Shaping an antibody against an excisionase-family DNA binding domain

The target is a DNA binding domain of the excisionase family, from Alkaliphilus. The site is a patch of helices and a short loop between them, and the binder is an antibody Fv.

Target sequence: MEPAALLLLNEVMKEIKEVKRGLVEILERPIDVQVASDDEGVFTSKEAAAYLGIGLNSFYELCNRKDFPSFKVGTKIIVPKRKLKDWIEKQTKKERSK

Starting antibody: VH: QVQLVQSGAEVKKPGASVKVSCKASGYSFTLSQDHWVRQAPGQGLEWMGYINPLLNVTEYNQKFKDRVTMTRDTSTSTVYMELSSLRSEDTAVYYCARSYVPVLSIRYWGQGTLVTVSS VL: DVVMTQSPLSLPVTLGQPASISCRSSQSLLDSDGDAYLHWFQQRPGQSPRRLIYKLSNRSSGVPDRFSGSGSGTDFTLKISRVEAEDVGVYYCSQMSLDSGTFGGGTKVEIK

Co-folded model of the target and the binder:
């Protein structure tokens, strides 16, 4: 890819991120459209903690809960993206029904 | 629009505890952090910690860790900050404030609660 | 622990002139996207704080475009291009991470 095309792609990606950030700020909550774009794959520990809005140590404590969808692969902890989103929805529905 | 409404002003003696409430109006059962920030008279803002009320996860400023407890009541959309072993230096306006994932910068502030600690 | 240092502590300004407030963090605040987790708040006399700028340079809804934020991973600047009377108040920089938060000491903006 030509250097000029890489610079343009970087600028376009930057503007897309800014639009998404602006939409999140207006709603001040996760945008379901962004979440639905990639339900496959896994989060690393750091990515999952950021997604949840908690610190990494608190994330590791959350992983000790029986209902939390974390898995060990070797020495690493991963969280399937779809399972995490489903788990969050379950927590949200539980709080709404009270 | 989210509004954060705090409990009223309190006067306490040294050694007592105070519990300030913060009720969120409007729907906000998404991933969020409810912060507590205090401001002594004529002084700046001091972050005390947060509670993530959906997950019931807390993070405390080390300065307050031994004296502060943050809790939540999900049925009333209310969070609480309790500060124990009060001293005159704890006289301040206590704010609750809310941030949301993924921005995590405080978006909404409560009106503040004046807590006066005097003999 | 992240230490946030603001300067100046007091900033007398002339209406219509530019103003600049500095903030320095003891650690880099850069995220994976190249933005910084550095935010600016304004507190007008007698009011609760309000957000001006989030993640380095993003203006919050309703904030006039005369306010701008810039900086590096540790050195940050809030600029007011043309100061108006309503800009009187105390300005705070802040870092908010997933497990900690810190405010700068504040900069009091007053009209000369």
């Amino acid at each position: 890819m030509e250097p000029a095309a890489l610079l343009l792609l970087n600028e376009v990606m930057k503007e897309i991120k800014e639009v998404k950030r602006g939409l999140v700020e207006i709603l001040e909550r996760p945008i379901d459209v962004q979440v639905a774009s990639d339900d496959e794959g896994v989060f690393t520990s750091k990515e999952a903690a950021a997604y949840l809005g908690i610190g990494l140590n608190s994330f590791y404590e959350l992983c000790n809960r029986k209902d939390f969808p974390s898995f060990k692969v070797g020495t690493k902890i991963i969280v399937p993206k779809r399972k995490l989103k489903d788990w969050i929805e379950k927590q949200t529905k539980k709080e709404r029904s009270k | 629009q989210v509004q954060l409404v705090q409990s009223g002003a309190e006067v306490k003696k040294p050694g007592a505890s105070v519990k300030v409430s913060c009720k969120a109006s409007g729907y906000s059962f998404t991933l969020s952090q409810d912060h507590w920030v205090r401001q002594a008279p004529g002084q700046g803002l001091e972050w005390m910690g947060y509670i993530n009320p959906l997950l019931n996860v807390t993070e405390y400023n080390q300065k307050f860790k031994d004296r502060v407890t943050m809790t939540r009541d999900t049925s009333t959309s209310t969070v609480y900050m309790e500060l124990s072993s009060l001293r005159s230096e704890d006289t301040a306006v206590y704010y609750c404030a809310r941030s949301y994932v993924p921005v995590l910068s405080i978006r909404y502030w409560g009106q503040g609660t004046l807590v006066t600690v005097s003999s | 622990d992240v230490v946030m240092t603001q300067s100046p502590l007091s900033l007398p300004v002339t209406l219509g002139q530019p103003a600049s407030i500095s903030c320095r963090s003891s650690q880099s605040l850069l995220d994976s996207d190249g933005d910084a987790y550095l935010h600016w708040f304004q507190q007008r006399p007698g009011q609760s704080p309000r957000r001006l700028i989030y993640k380095l340079s993003n203006r919050s809804s309703g904030v006039p475009d005369r306010f701008s934020g810039s900086g590096s991973g540790t050195d940050f600047t809030l600029k007011i291009s043309r100061v108006e009377a309503e800009d009187v108040g105390v300005y705070y920089c802040s870092q908010m991470s997933l497990d900690s938060g810190t405010f700068g000491g504040g900069t009091k903006v007053e009209i000369k």

Antibody residues carry H: for the heavy chain or L: for the light chain, numbered sequentially along each, while target residues have no prefix. All structures and outcomes are computed, with each effect judged by comparing modelled interfaces rather than by experiment. Each design is built on and compared with the reference, the best design so far.

1. Q: What does Y to P at position H:50 do? This CDR-H2 tyrosine grazes the target loop G53, I54 and G55. A: Predicted binding is sharply reduced, and no reliable pose emerges. Proline lacks a backbone NH and may distort the strand supporting CDR-H2. The start remains the reference.

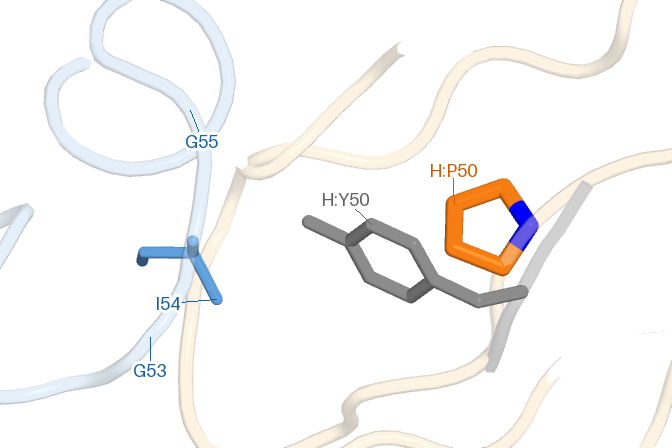
Y to P at H:50, overlaid on the reference pose near G53, I54 and G55, with the old side chain gray, the new one orange and target residues blue. Each close-up shows one of several predicted models, with close polar atoms joined by dashes; a bond that most other predictions lack is treated as absent in the text.

2. Q: How about E to P at position H:59, where the glutamate hydrogen bonds to S58? A: The design is predicted to bind far worse and is dropped. Its pose is uncertain, but proline cannot supply that side-chain bond and may also strain the backbone.

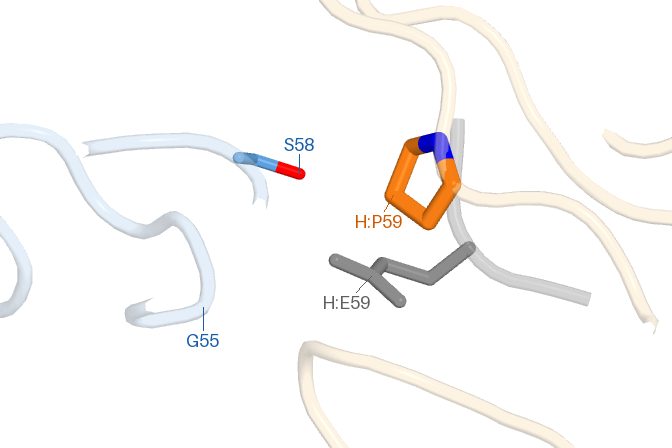
E to P at H:59, with G55 and S58.

3. Q: What follows from Y to G at position H:108, a CDR-H3 residue with no steady target contact? A: Predicted binding is essentially unchanged. Glycine makes no contact either, so the ring seems dispensable for this interface. The reference stays.

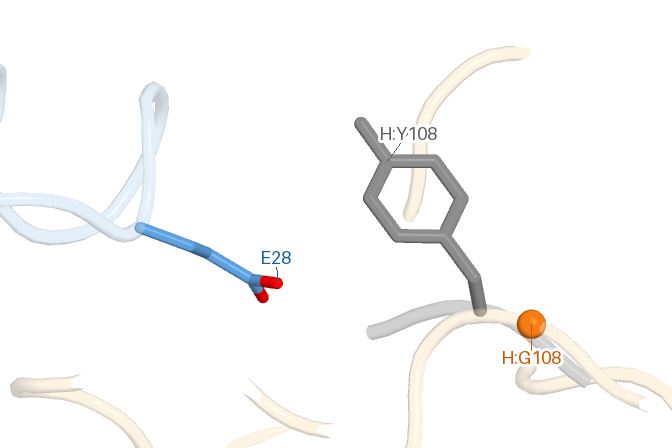
Y to G at H:108, with E28.

4. Q: What happens with L to Y at position H:54, where the CDR-H2 leucine rests against Q91? A: This is predicted to weaken binding greatly, and the leucine stays. The antibody cannot be placed with confidence; perhaps a long, rigid ring fits poorly against this helix.

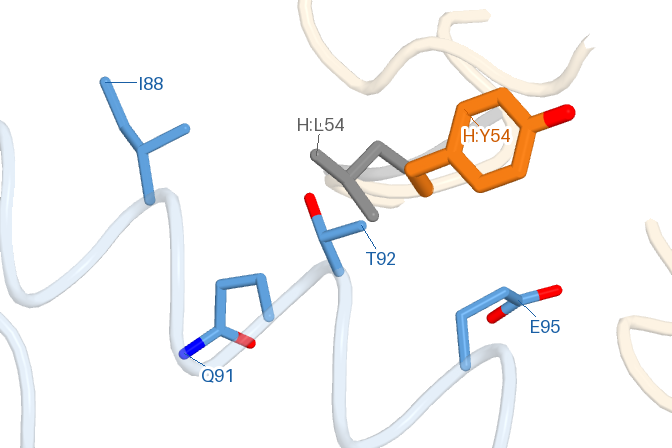
L to Y at H:54, with I88, Q91, T92 and E95.

5. Q: What about Q to N at position H:33, D to S at H:34 and P to Q at H:102? Only H:Q33 has a steady contact, a hydrogen bond to the G53 backbone. A: Predicted binding is about the same, so none is kept. The shorter H:N33 preserves the bond. H:V101 gains packing on G53 while H:R72 loses its salt bridge to E95, changes that may offset each other.

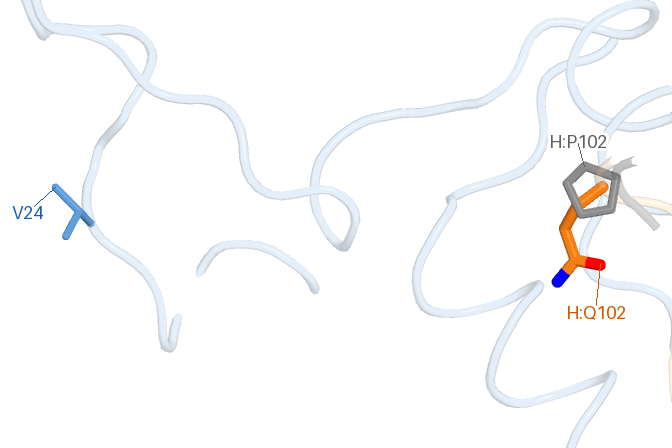
P to Q at H:102, with V24.

6. Q: How do S to N at position H:32, Q to N at H:33 and V to I at H:57 fare together? H:S32 has no steady contact, H:Q33 bonds to the G53 backbone, and H:V57 leans on I54. A: Predicted binding is improved, and this becomes the reference. The contact partners are the same. Isoleucine's extra carbon may cover the hydrophobic I54 more fully, though no single mutation can take the credit.

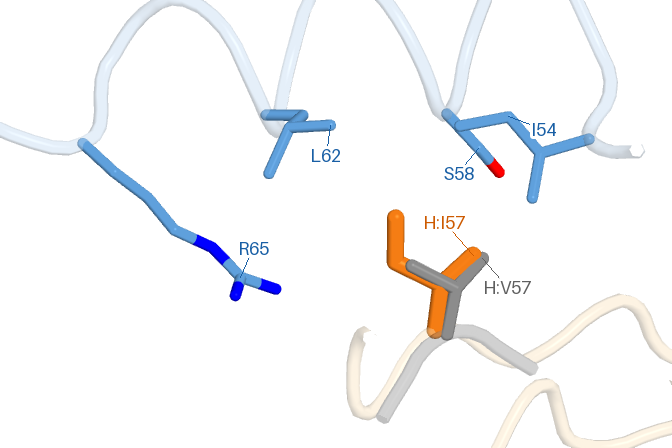
V to I at H:57, with I54, S58, L62 and R65.

7. Q: What does L to Y at position H:31 do? The CDR-H1 leucine packs against L52 and I88. A: It is predicted to strengthen binding and is carried forward. Tyrosine keeps both contacts and adds a hydrogen bond to the L52 backbone, so it probably suits a greasy patch with a polar edge. Elsewhere, H:F29 bonds to R96, H:Y50 bonds to G53 and L:S61 meets E25, while H:N52 and H:L55 give up some contacts.

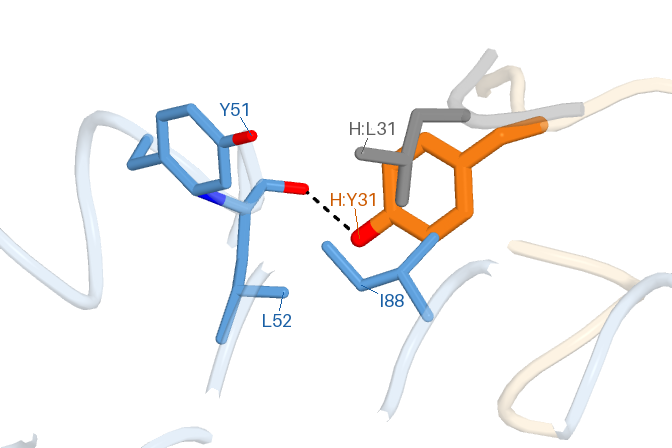
L to Y at H:31, with Y51, L52 and I88.

8. Q: What comes of Y to D at position H:50 with S to D at L:61? The tyrosine bonds to the G53 backbone, and the CDR-L2 serine touches E25 and makes a backbone hydrogen bond with it. A: Predicted binding is heavily reduced, so both are discarded. Neither aspartate holds a steady contact. One may be too short to reach the loop and the other repelled by E25, but their effects cannot be separated.

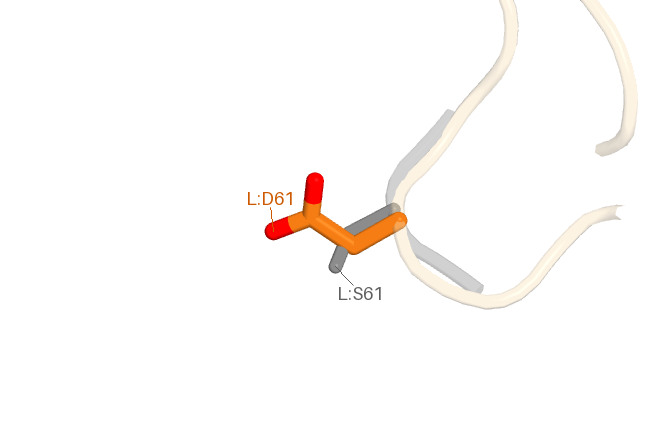
S to D at L:61, with the old binder overlaid on the new pose and no target residue close enough to draw.

9. Q: How does P to Q at position H:102 fare alone? This CDR-H3 proline has no steady target contact. A: The design is predicted to bind much worse, and the reference stands. Glutamine bonds to the backbones of L27 and R29 and packs on L27 and Q34, and H:V101 meets G53. However, L:S61 loses E25 and L:L98 loses I54. The new contacts may come at the light chain's expense, a cost that could depend on background given the neutral design 5.

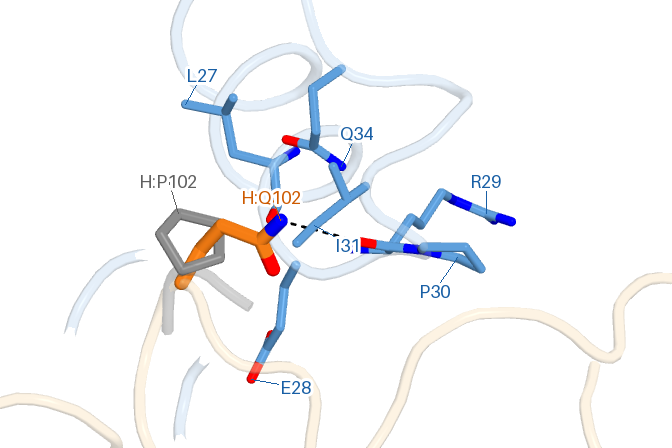
P to Q at H:102, with L27, R29 and Q34.

10. Q: What about L to Y at position H:55 with V to F at H:101? The leucine packs on I54 and W87 and makes a backbone hydrogen bond with R65. The valine brushes R29 and the stretch from A50 to G53. A: A large reduction in predicted binding rules the pair out. With no trustworthy pose, crowding by either ring is only a guess.

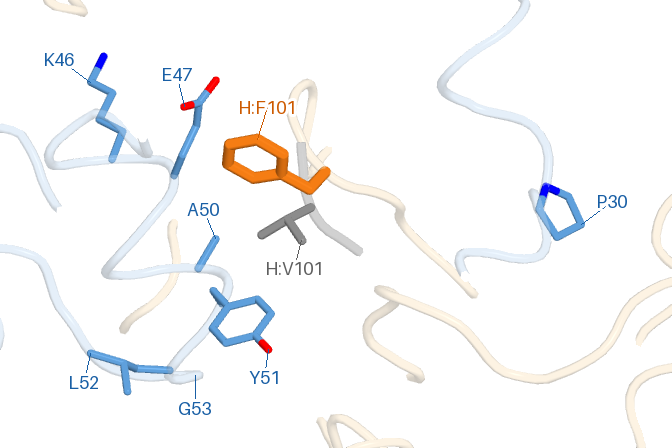
V to F at H:101, with A50, Y51, L52 and G53.

11. Q: What if P to Q at position H:102 comes with V to I at H:103? The proline has no steady contact, and the valine sits against E28. A: Predicted binding is reduced, and neither is kept. Isoleucine reaches V24 as well as E28, while glutamine only skims L27 through I31. H:V101 again meets G53, and L:S61 loses its packing on E25. The drop is smaller than in design 9, so isoleucine may partly compensate.

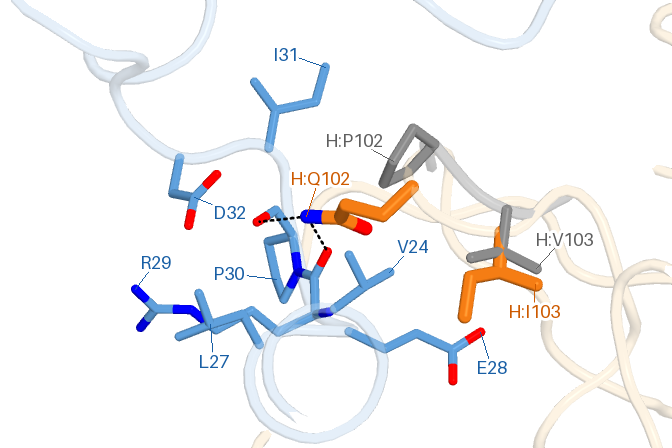
P to Q at H:102 and V to I at H:103, with V24 and L27 through D32.

12. Q: What do T to L at position H:30 and R to D at H:107 do? The threonine just reaches R96, while the arginine forms a salt bridge with E28 and bonds to the E25 backbone. A: The pair is predicted to bind better and becomes the reference. The pose shifts, with H:L30 packing on T92 and E95 and H:D107 making no steady contact. H:Y31 trades its bond to L52 for bonding and packing with T92, H:Y50 bonds to the G55 backbone, and H:F29 lets go of E95 and R96. A closer fit along this helix may outweigh the lost salt bridge, but either mutation could be responsible.

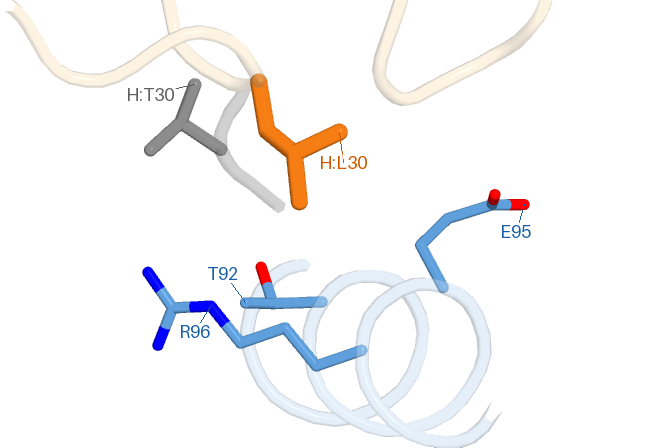
T to L at H:30, with T92, E95 and R96.

13. Q: What is the effect of L to P at position H:104, a CDR-H3 residue without steady target contact? A: Predicted binding is improved, and the proline joins the reference. It has no steady contact either, so contacts do not explain the gain. It may stiffen the loop in a useful shape.

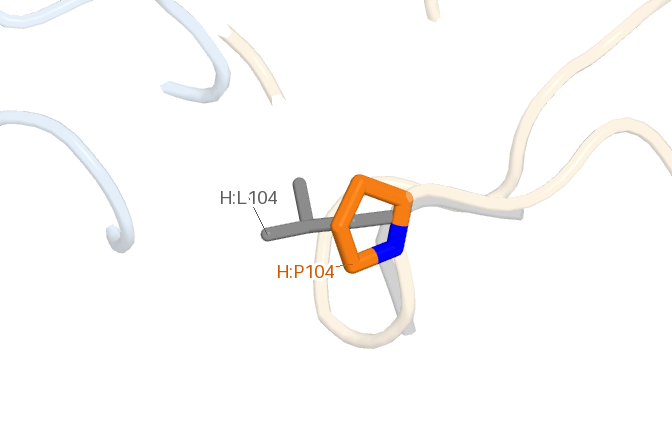
L to P at H:104, with the old binder overlaid on the new pose and no target residue close enough to draw.

14. Q: How about Y to E at position H:27, N to Y at H:33 and Y to N at H:100? The asparagine bonds to the G53 backbone, and neither tyrosine has a steady contact. A: Together they are predicted to weaken binding severely and are set aside. No dependable pose is found. A ring at H:33 may not fit where small amides do, though the other mutations could contribute.

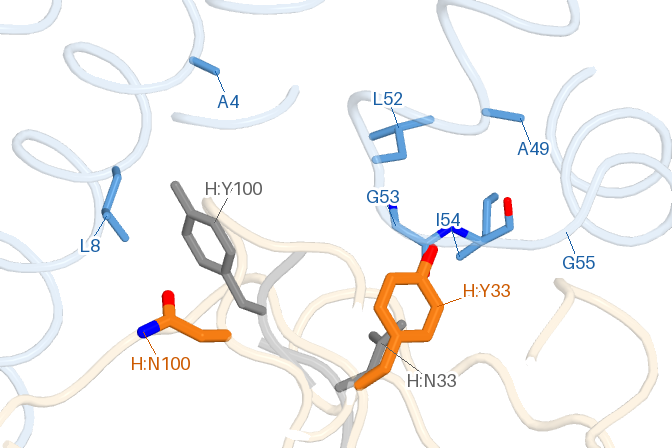
N to Y at H:33 and Y to N at H:100, overlaid on the reference pose near L52, G53, I54 and G55.

15. Q: What follows from I to Y at position H:57, where the isoleucine packs against I54? A: Predicted binding falls steeply, so isoleucine stays. Tyrosine touches both I54 and S58, and the pose shifts, bringing H:Y31 onto I88 and H:Y100 onto P30. Despite the added contacts, the ring probably pushes the antibody out of a fit that valine and isoleucine allow.

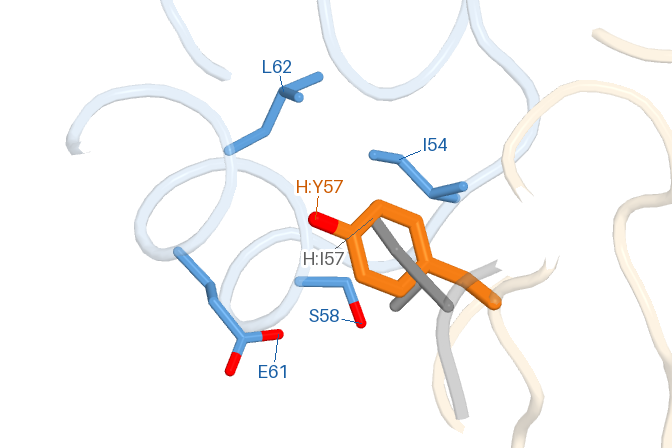
I to Y at H:57, with I54, S58, E61 and L62.

16. Q: What happens with L to P at position H:30 and D to N at L:99? The leucine lies against T92 and E95, and the CDR-L3 aspartate bonds to the L56 backbone. A: The design is predicted to bind far worse and is not kept. The pose moves, proline has no steady contact, and asparagine only grazes G55. H:Y31 also loses T92, and H:N52 loses its bond to G53. Proline may bend CDR-H1 away, or asparagine may accept the backbone bond less well than a charged carboxylate.

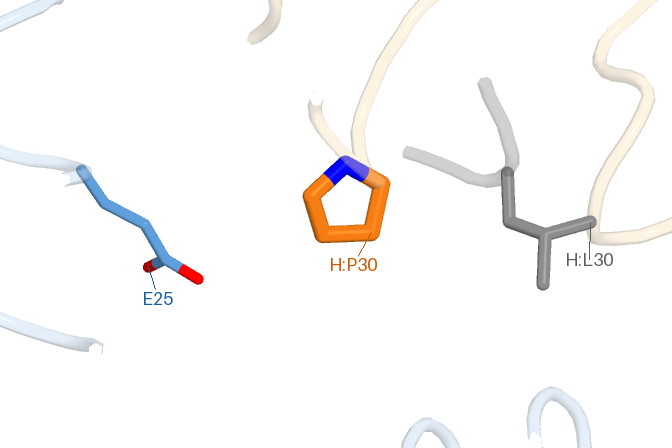
L to P at H:30, with the old binder overlaid on the new pose near E25.

Design 13 is the best overall, with a confidently modelled interface and predicted binding far better than the start. It carries H:L30, H:Y31, H:N32, H:N33, H:I57, H:P104 and H:D107.

Final antibody: VH: QVQLVQSGAEVKKPGASVKVSCKASGYSFLYNNDHWVRQAPGQGLEWMGYINPLLNITEYNQKFKDRVTMTRDTSTSTVYMELSSLRSEDTAVYYCARSYVPVPSIDYWGQGTLVTVSS VL: DVVMTQSPLSLPVTLGQPASISCRSSQSLLDSDGDAYLHWFQQRPGQSPRRLIYKLSNRSSGVPDRFSGSGSGTDFTLKISRVEAEDVGVYYCSQMSLDSGTFGGGTKVEIK

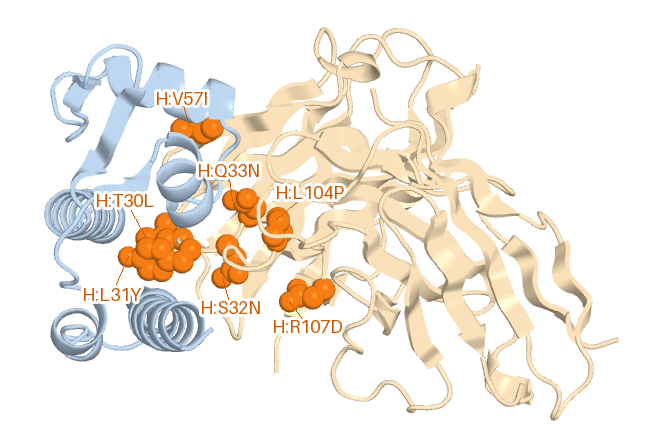
The final complex, with the target pale blue, the binder pale orange and side chains that differ from the start as orange spheres.

So what does this target want? The predictions favor polar groups that meet the exposed backbone from L52 to L56, supplied by H:N33, H:Y50, H:N52 and L:D99. Around them they favor aliphatic side chains: H:L55, H:I57 and L:L98 cover I54, H:L55 also reaches L52 and W87, and H:V101 rests on G53. Along the helix from Q91 to E95, they favor leucines at H:30 and H:54 and a tyrosine at H:31 that can both pack and hydrogen bond. Framework residues H:R72 and H:T74 hold E95 through a salt bridge and a hydrogen bond. In CDR-H3, proline is preferred at H:102 and H:104.

The predictions disfavor tyrosine at H:54 or H:57 and proline at H:50 or H:59. Rings at H:33, H:55 and H:101, aspartate at H:50 or L:61, proline at H:30 and asparagine at L:99 are also suspect, though they appear only in combinations. Extra contacts are a poor guide when they disturb the fit on the loop and helix.